# Substitutions in a nanobody against a putative pterin-4-alpha-carbinolamine dehydratase

The target was a putative bacterial pterin-4-alpha-carbinolamine dehydratase.

Target sequence: MTRPQIPDTAIPDGWTRDGDAIARRFTFANFSQAWGFMSRVALLAEAADHHPDWRNVWNRVDIRLTTHDAGGLTAKDTDLARAINDLKDDHRT

Starting nanobody binder, numbered sequentially along the chain: QVQLVESGGGSAQPGGSLRLSCAVSGSTDSIELAGWFRQAPGKQRELVARIARAGGLTNYADSVKGRFTISRDNGWNTVYLQSNSLKPEDSAVYYCNVNTVDDATGGISEYWGQGTQVTVSS

Co-folded model of the target and the binder:
Amino acid sequence: MTRPQIPDTAIPDGWTRDGDAIARRFTFANFSQAWGFMSRVALLAEAADHHPDWRNVWNRVDIRLTTHDAGGLTAKDTDLARAINDLKDDHRT
Amino acid sequence: QVQLVESGGGSAQPGGSLRLSCAVSGSTDSIELAGWFRQAPGKQRELVARIARAGGLTNYADSVKGRFTISRDNGWNTVYLQSNSLKPEDSAVYYCNVNTVDDATGGISEYWGQGTQVTVSS
């Protein structure tokens, strides 16, 4: 069975390929802003039924997306990454 | 305070349709996620459908995929559930649900409506 293939051109801006995943670091002015961003990502993950592997250290949020049962990247990963990017662009409102 | 009021419930024949509406008022925080849940007598409340503000991502319970569609108006003042090809097992009280995020604290709040009864004849 062939694995799902996501070409590099389908990886959203700011995300980089990291083995069988894509990853992005987000940096904020303080913890409250980082936490608010994470709260919005959590709700996106609920809507997508697809959840990140992530960590937060004070103002920094590192997010890693992959589809474990596919053994790599699928459209679920790139769709969620793109929605997360939309959050970053909107957070100033 | 956020208030959710469901409407559009009622009786339907098998194969029929109902359009549920959830009027959302009083929110000062951003609505980031909205959904419909349902509960039949003697059963646990279950997810029917969800829709996110960012990305427009949606999720549906397997039992309603292809039959039900969640949507909302541009202002997130109303959340809809178009319920087509209704079956007797769709009979339940349907609840609207929203999550908001407080911009100052990042806190998530969850709100529920009072529910609207949907009854599909057997």

All structures and outcomes here were computed rather than measured, with each substitution's effect inferred from a predicted complex.

## 1. D to E at position 103

With D to E at position 103, in the binder's CDR3, predicted binding came out about equal to the starting design, our initial baseline. D103 formed a salt bridge with the target's R40, and so did the glutamate, which carries the same charge on a slightly longer side chain. The baseline kept D103.

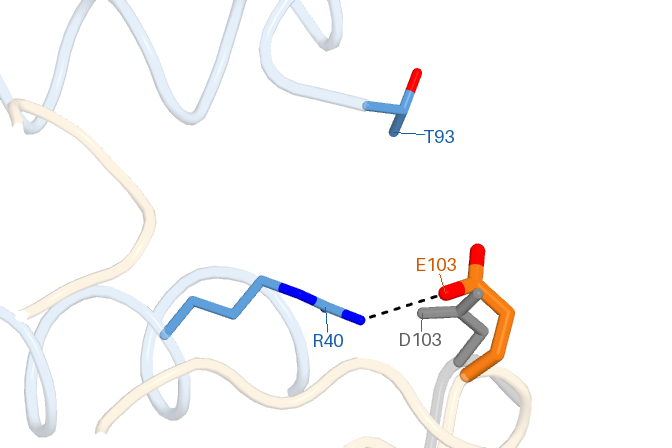
D to E at position 103 beside target R40 and T93, with the old side chain in gray, the new one in orange and target residues in blue. Throughout, dashed lines are the polar contacts of just the one model drawn; a bond that most other predictions lack is treated as absent in the text.

## 2. R to Q at position 50

In the variant with R to Q at position 50, in CDR2, predicted recognition of the target was intact. The arginine's salt bridge to target E46 disappeared, and glutamine only grazed E46 and A47, while the binder's N59 settled against A47. Either the bridge contributed little or the new contact made up for it. The substitution was not adopted.

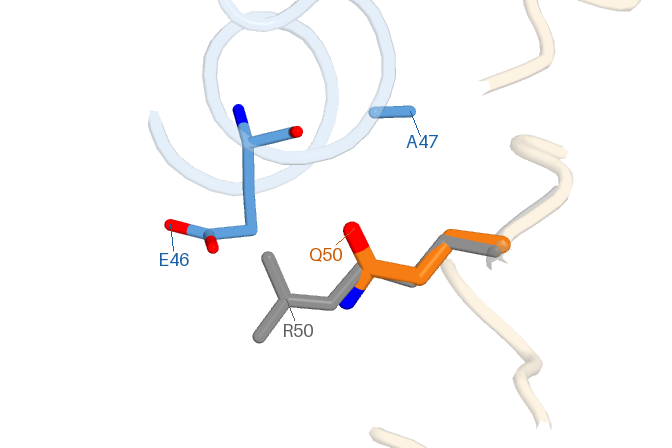
R to Q at position 50, with target E46 and A47.

## 3. L to Y at position 57

A CDR2 substitution, L to Y at position 57, strengthened predicted binding. Leucine had rested against target A48 and A83, which lie on separate helices. Tyrosine gave up A83 but lay against L44, A47, A48 and L80, and hydrogen-bonded to the backbone of D79 and L80.

Tyrosine pairs a broad ring with a polar tip, which probably suited a hydrophobic patch with backbone atoms within reach. This design became the baseline.

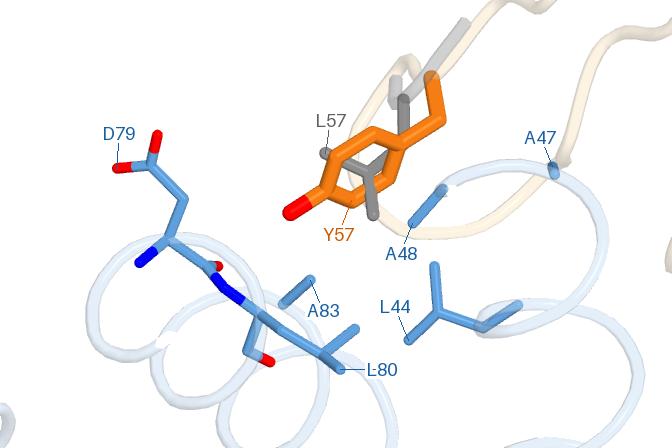
L to Y at position 57, among target L44, A47, A48, D79, L80 and A83.

## 4. L to I at position 33

Introduced into the baseline, L to I at position 33 in CDR1 loosened predicted binding. Leucine touched target L43, E46 and A47, whereas isoleucine reached only L43, and the salt bridge from binder R50 to target E46 also vanished. Isoleucine branches closer to the backbone, so this position seemed sensitive to shape and reach. L33 stayed.

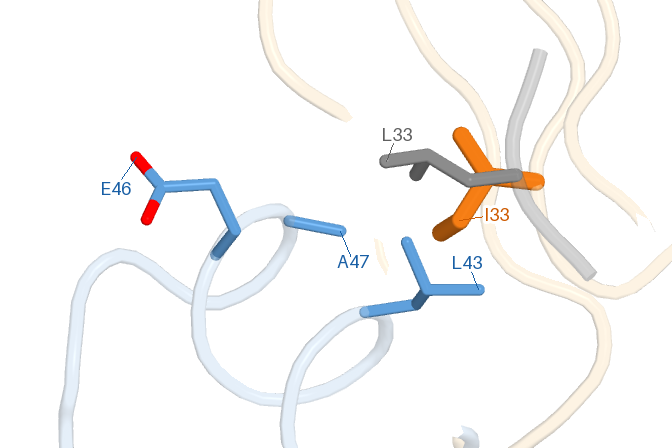
L to I at position 33, with target L43, E46 and A47.

## 5. A to N at position 52

With A to N at position 52, in CDR2, predicted binding came out far weaker than the baseline. Alanine had only brushed target L44 and A47, and asparagine did no more with L44 and A83, but the binder shifted on the target. Its A54 left L44 and L87 for D86, and its R50 traded the E46 salt bridge for contact with A47.

A larger, polar group may not have fitted here without displacing its neighbors. The baseline kept A52.

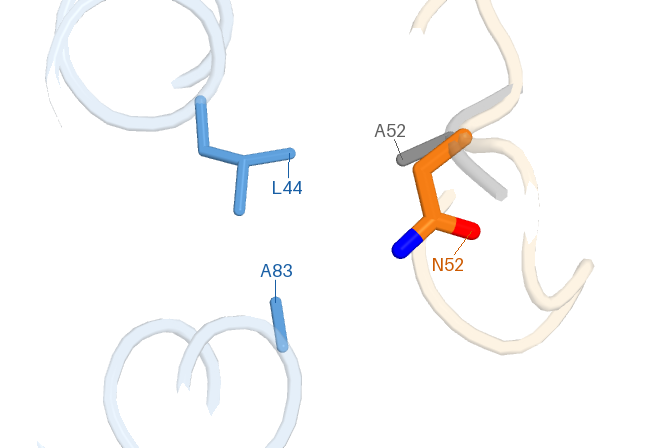
A to N at position 52 near target L44 and A83, with the old binder laid onto the new pose.

## 6. Y to D at position 57

In the variant with Y to D at position 57, predicted recognition was much poorer, and the binder had no reliable placement on the target. Aspartate lacks the ring that covered target L44, A47, A48 and L80. It would also bring a negative charge to a largely nonpolar patch near D79, a plausible further penalty. Y57 was retained.

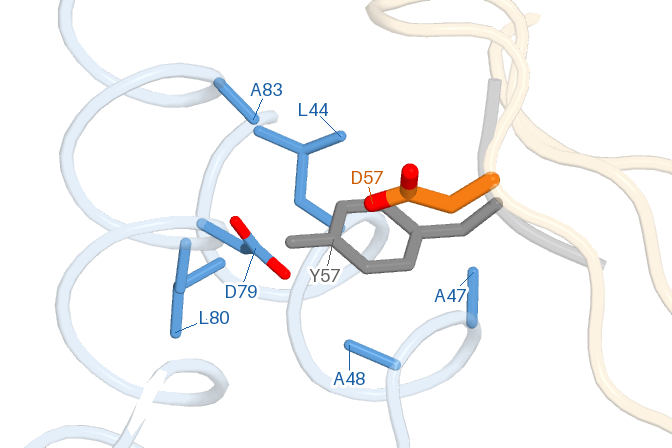
Y to D at position 57, with target L44, A47, A48, D79, L80 and A83.

## 7. I to V at position 108

A CDR3 substitution, I to V at position 108, weakened predicted binding. Isoleucine contacted target S39 and L43, while valine, one carbon smaller, kept only S39. That carbon apparently supplied useful hydrophobic contact with L43, and the baseline kept I108.

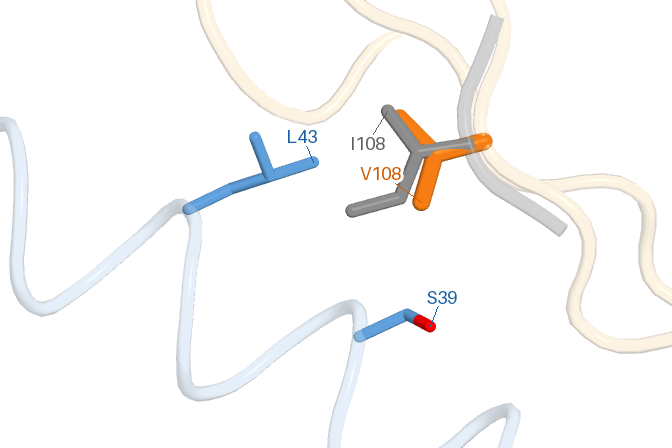
I to V at position 108, with target S39 and L43.

## 8. S to Y at position 30

Built into the baseline, S to Y at position 30 in CDR1 preserved predicted binding. Serine had skimmed target R40, and tyrosine found no lasting partner. Elsewhere, binder V101 gained contact with G36, while binder A54 lost L44 and D103 lost its salt bridge to R40. The ring seemed to offer nothing at this fringe of the interface, and it was not carried forward.

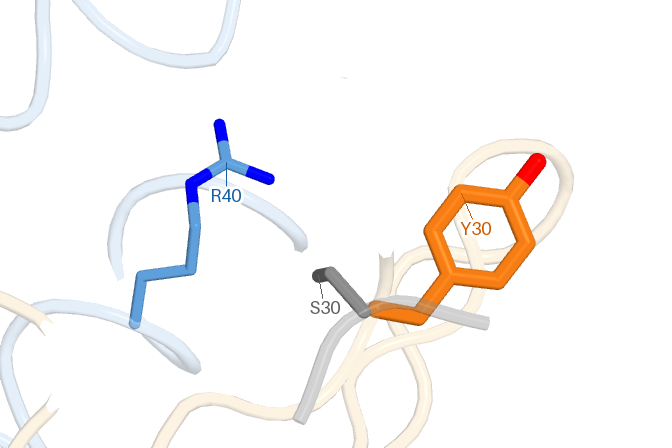
S to Y at position 30, with target R40.

## 9. V to D at position 101

With V to D at position 101, in CDR3, predicted binding came out far weaker, and the complex had no dependable arrangement. Valine had nestled against target S39 and R40. An acid beside an arginine might look attractive, but this spot probably needed nonpolar contact, and burying a carboxylate means stripping away its water. V101 remained.

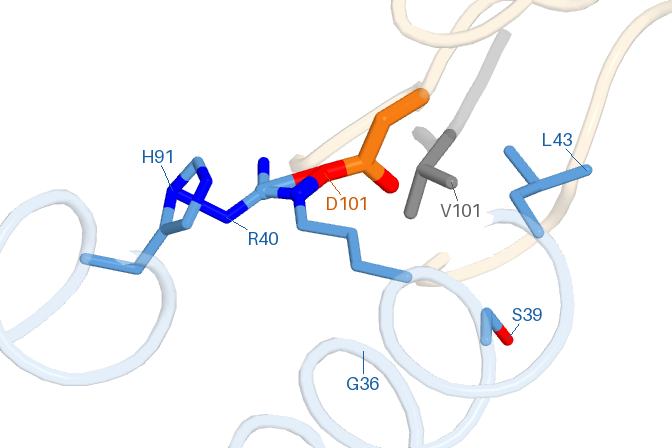
V to D at position 101, with target G36, S39, R40, L43 and H91.

## 10. D to E at position 103

When D to E at position 103 was tried on the Y57 baseline, predicted recognition was intact. Unlike in step 1, glutamate made no consistent contact with the target, so the salt bridge to R40 was gone at no clear cost. Together with step 8, this suggested that the bridge was dispensable. The baseline still kept D103.

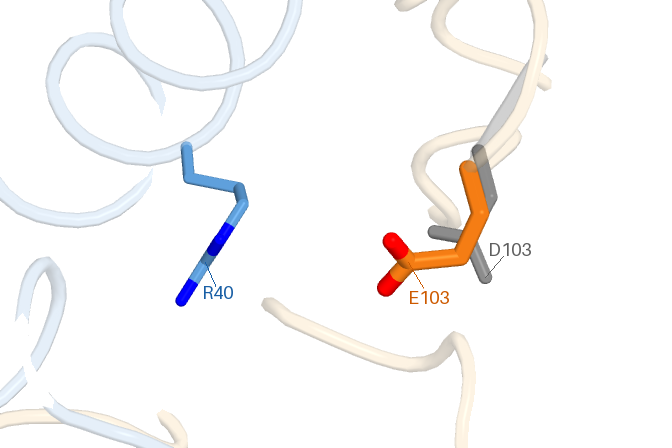
D to E at position 103, with target R40.

## 11. Y to H at position 57

In CDR2, Y to H at position 57 weakened predicted binding. Histidine still lay against target L44, A47 and A48, and it touched D79, but it lost contact with L80 and the hydrogen bonds to the backbone. Its smaller ring probably could not span the same distance. Y57 stayed.

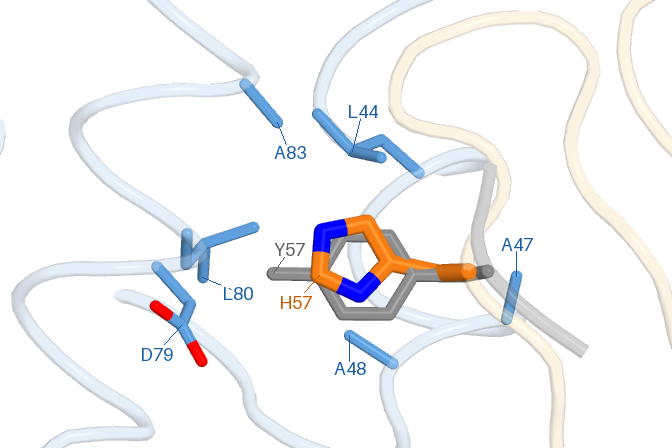
Y to H at position 57, with target L44, A47, A48, D79, L80 and A83.

## 12. Y to R at position 57

Placed in the baseline, Y to R at position 57 greatly loosened predicted binding. All of tyrosine's contacts gave way to contact with target A83 alone, and a new hydrogen bond from binder R50 to the backbone of E46 did not compensate. Arginine has ample length, but like aspartate it is charged and seemed ill suited to this hydrophobic patch. It was discarded.

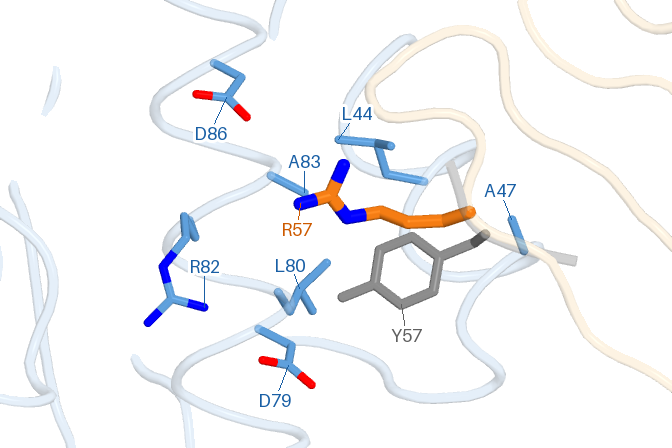
Y to R at position 57, with target L44, A47, D79, L80, R82, A83 and D86.

## 13. G to I at position 107

With G to I at position 107, in CDR3, predicted binding came out weaker than the baseline. Glycine had only glanced off target W35, and isoleucine had no stable contact, so the contacts hardly explain the loss. The loop may need glycine's backbone freedom, since neighboring G106 hydrogen-bonded to target S39. G107 was kept.

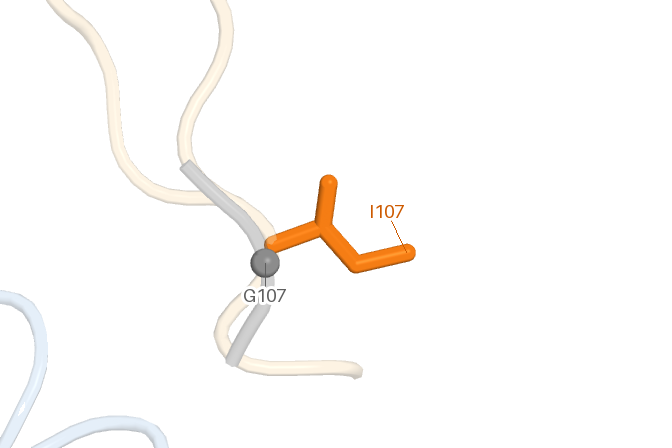
G to I at position 107, with no target residue close enough to be drawn.

## 14. E to L at position 32

In the variant with E to L at position 32, in CDR1, predicted recognition was poorer. Both side chains touched target R40 and L43, but only glutamate could form a salt bridge with R40. Binder A54 also lost contact with L44. The charge at position 32 thus appeared to matter more than the bridge from position 103, and E32 stayed.

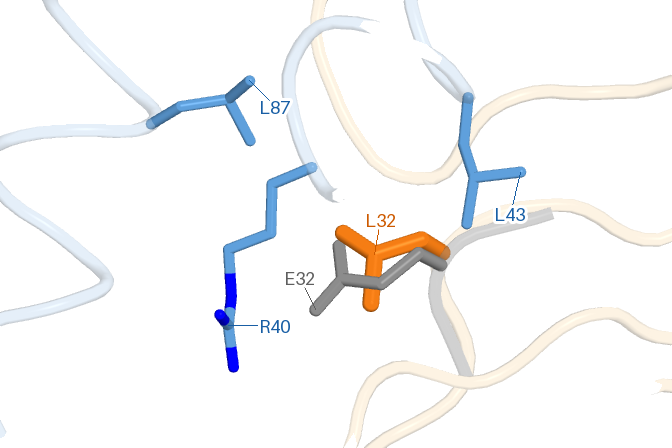
E to L at position 32, with target R40, L43 and L87.

## 15. L to R at position 33

A CDR1 substitution, L to R at position 33, strengthened predicted binding. Leucine had lain against target L43, E46 and A47. Arginine kept the contact with L43, hydrogen-bonded to its backbone and formed a salt bridge with E46, while binder V101 gained contact with G36.

Where isoleucine had fallen short, arginine's long stem could apparently cover L43 and still deliver a polar tip to partners nearby. This design became the baseline.

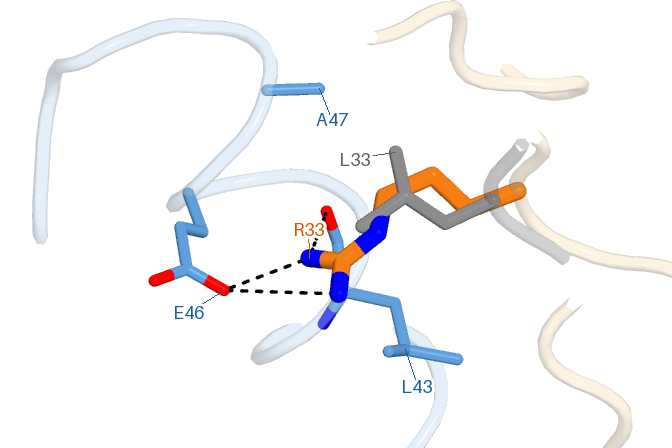
L to R at position 33, with target L43, E46 and A47.

## 16. A to Y at position 54

Engineered into the baseline, A to Y at position 54 in CDR2 tightened predicted binding. Alanine had touched target L44 and L87. Tyrosine left L44 but stretched along the helix bearing D86, L87, D90 and H91, and hydrogen-bonded to D90. Binder E32 also gained a hydrogen bond to H91.

The salt bridges from binder R33 and R50 to target E46 were both lost, so the added coverage and hydrogen bonds presumably outweighed them. Y54 joined the baseline.

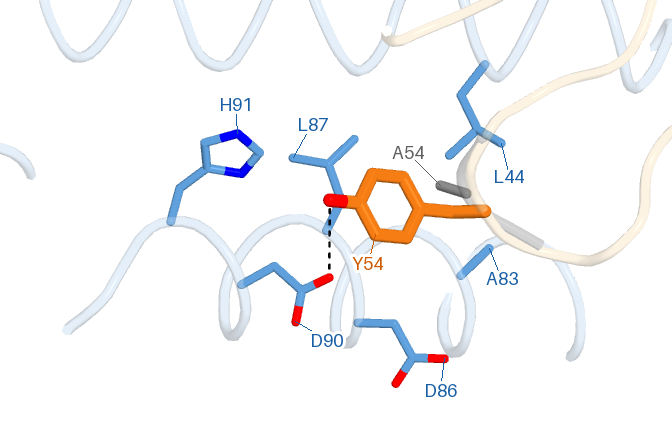
A to Y at position 54, with target L44, A83, D86, L87, D90 and H91.

## 17. Y to R at position 54

With Y to R at position 54, predicted binding came out far weaker, and the binder's position became uncertain. The target's acidic D86 and D90 might have seemed to invite arginine. However, both alanine and tyrosine had touched hydrophobic L87, and a bulky charged group may have been hard to accommodate there. Y54 was retained.

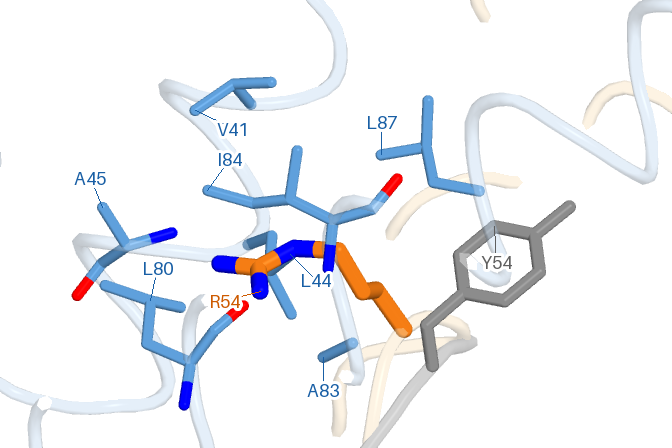
Y to R at position 54, laid onto the earlier design's pose, with target V41, L44, A45, L80, A83, I84 and L87.

## 18. Y to L at position 57

In the variant with Y to L at position 57, which restored the original residue, predicted recognition was poorer. Leucine contacted target L44, A48, L80 and A83, but lost A47 and the backbone hydrogen bonds. Elsewhere, binder R33, A52 and Y54 picked up A47, L44 and A83 respectively, while Y54 lost H91 and V101 lost G36. Nonpolar contact alone seemed unable to match tyrosine, and Y57 stayed.

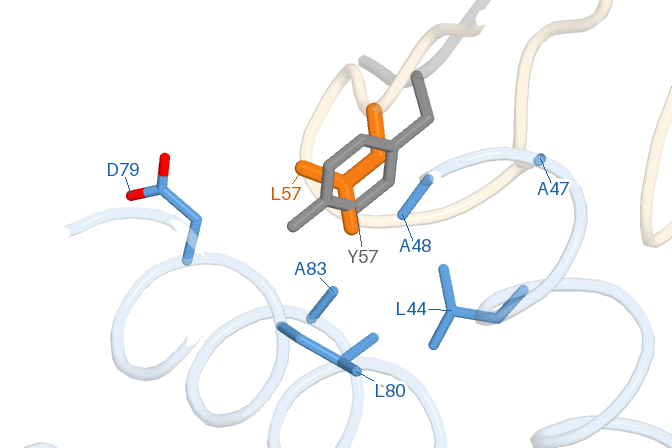
Y to L at position 57, with target L44, A47, A48, D79, L80 and A83.

## What this target wants from a binder

The best design came from step 16 and carried L to R at position 33, A to Y at position 54 and L to Y at position 57. Its predicted binding was far stronger than that of the starting design, and its interface was modelled with confidence.

Final sequence: QVQLVESGGGSAQPGGSLRLSCAVSGSTDSIERAGWFRQAPGKQRELVARIARYGGYTNYADSVKGRFTISRDNGWNTVYLQSNSLKPEDSAVYYCNVNTVDDATGGISEYWGQGTQVTVSS

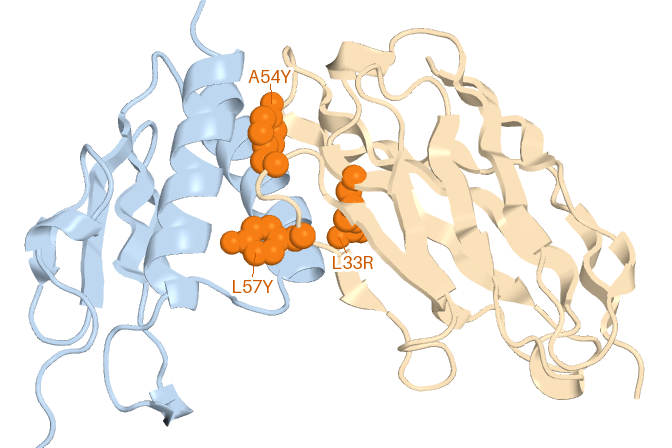
The whole final complex, with the target in pale blue, the binder in pale orange and the side chains that differ from the start as orange spheres.

The predictions favored side chains that cover the target's helices while offering a well-placed polar group. In CDR2, that meant tyrosine at position 57, over target L44, A47, A48 and L80 and bonded to the backbone, and tyrosine at position 54, against L87 and bonded to D90. In CDR1, they favored glutamate at position 32 for target R40 and H91, and arginine at position 33 for the side chain and backbone of L43. In CDR3, they favored nonpolar V101 and I108 against the helix bearing S39, R40 and L43.

Salt bridges were uneven in value: those from binder positions 50 and 103 appeared expendable, and the best design had none to target E46. The predictions argued most strongly against either charge at position 57, arginine at 54, aspartate at 101 and asparagine in place of the small A52. They also disfavored isoleucine at 33 or 107, removing the acid at 32, and smaller side chains at 57 or 108.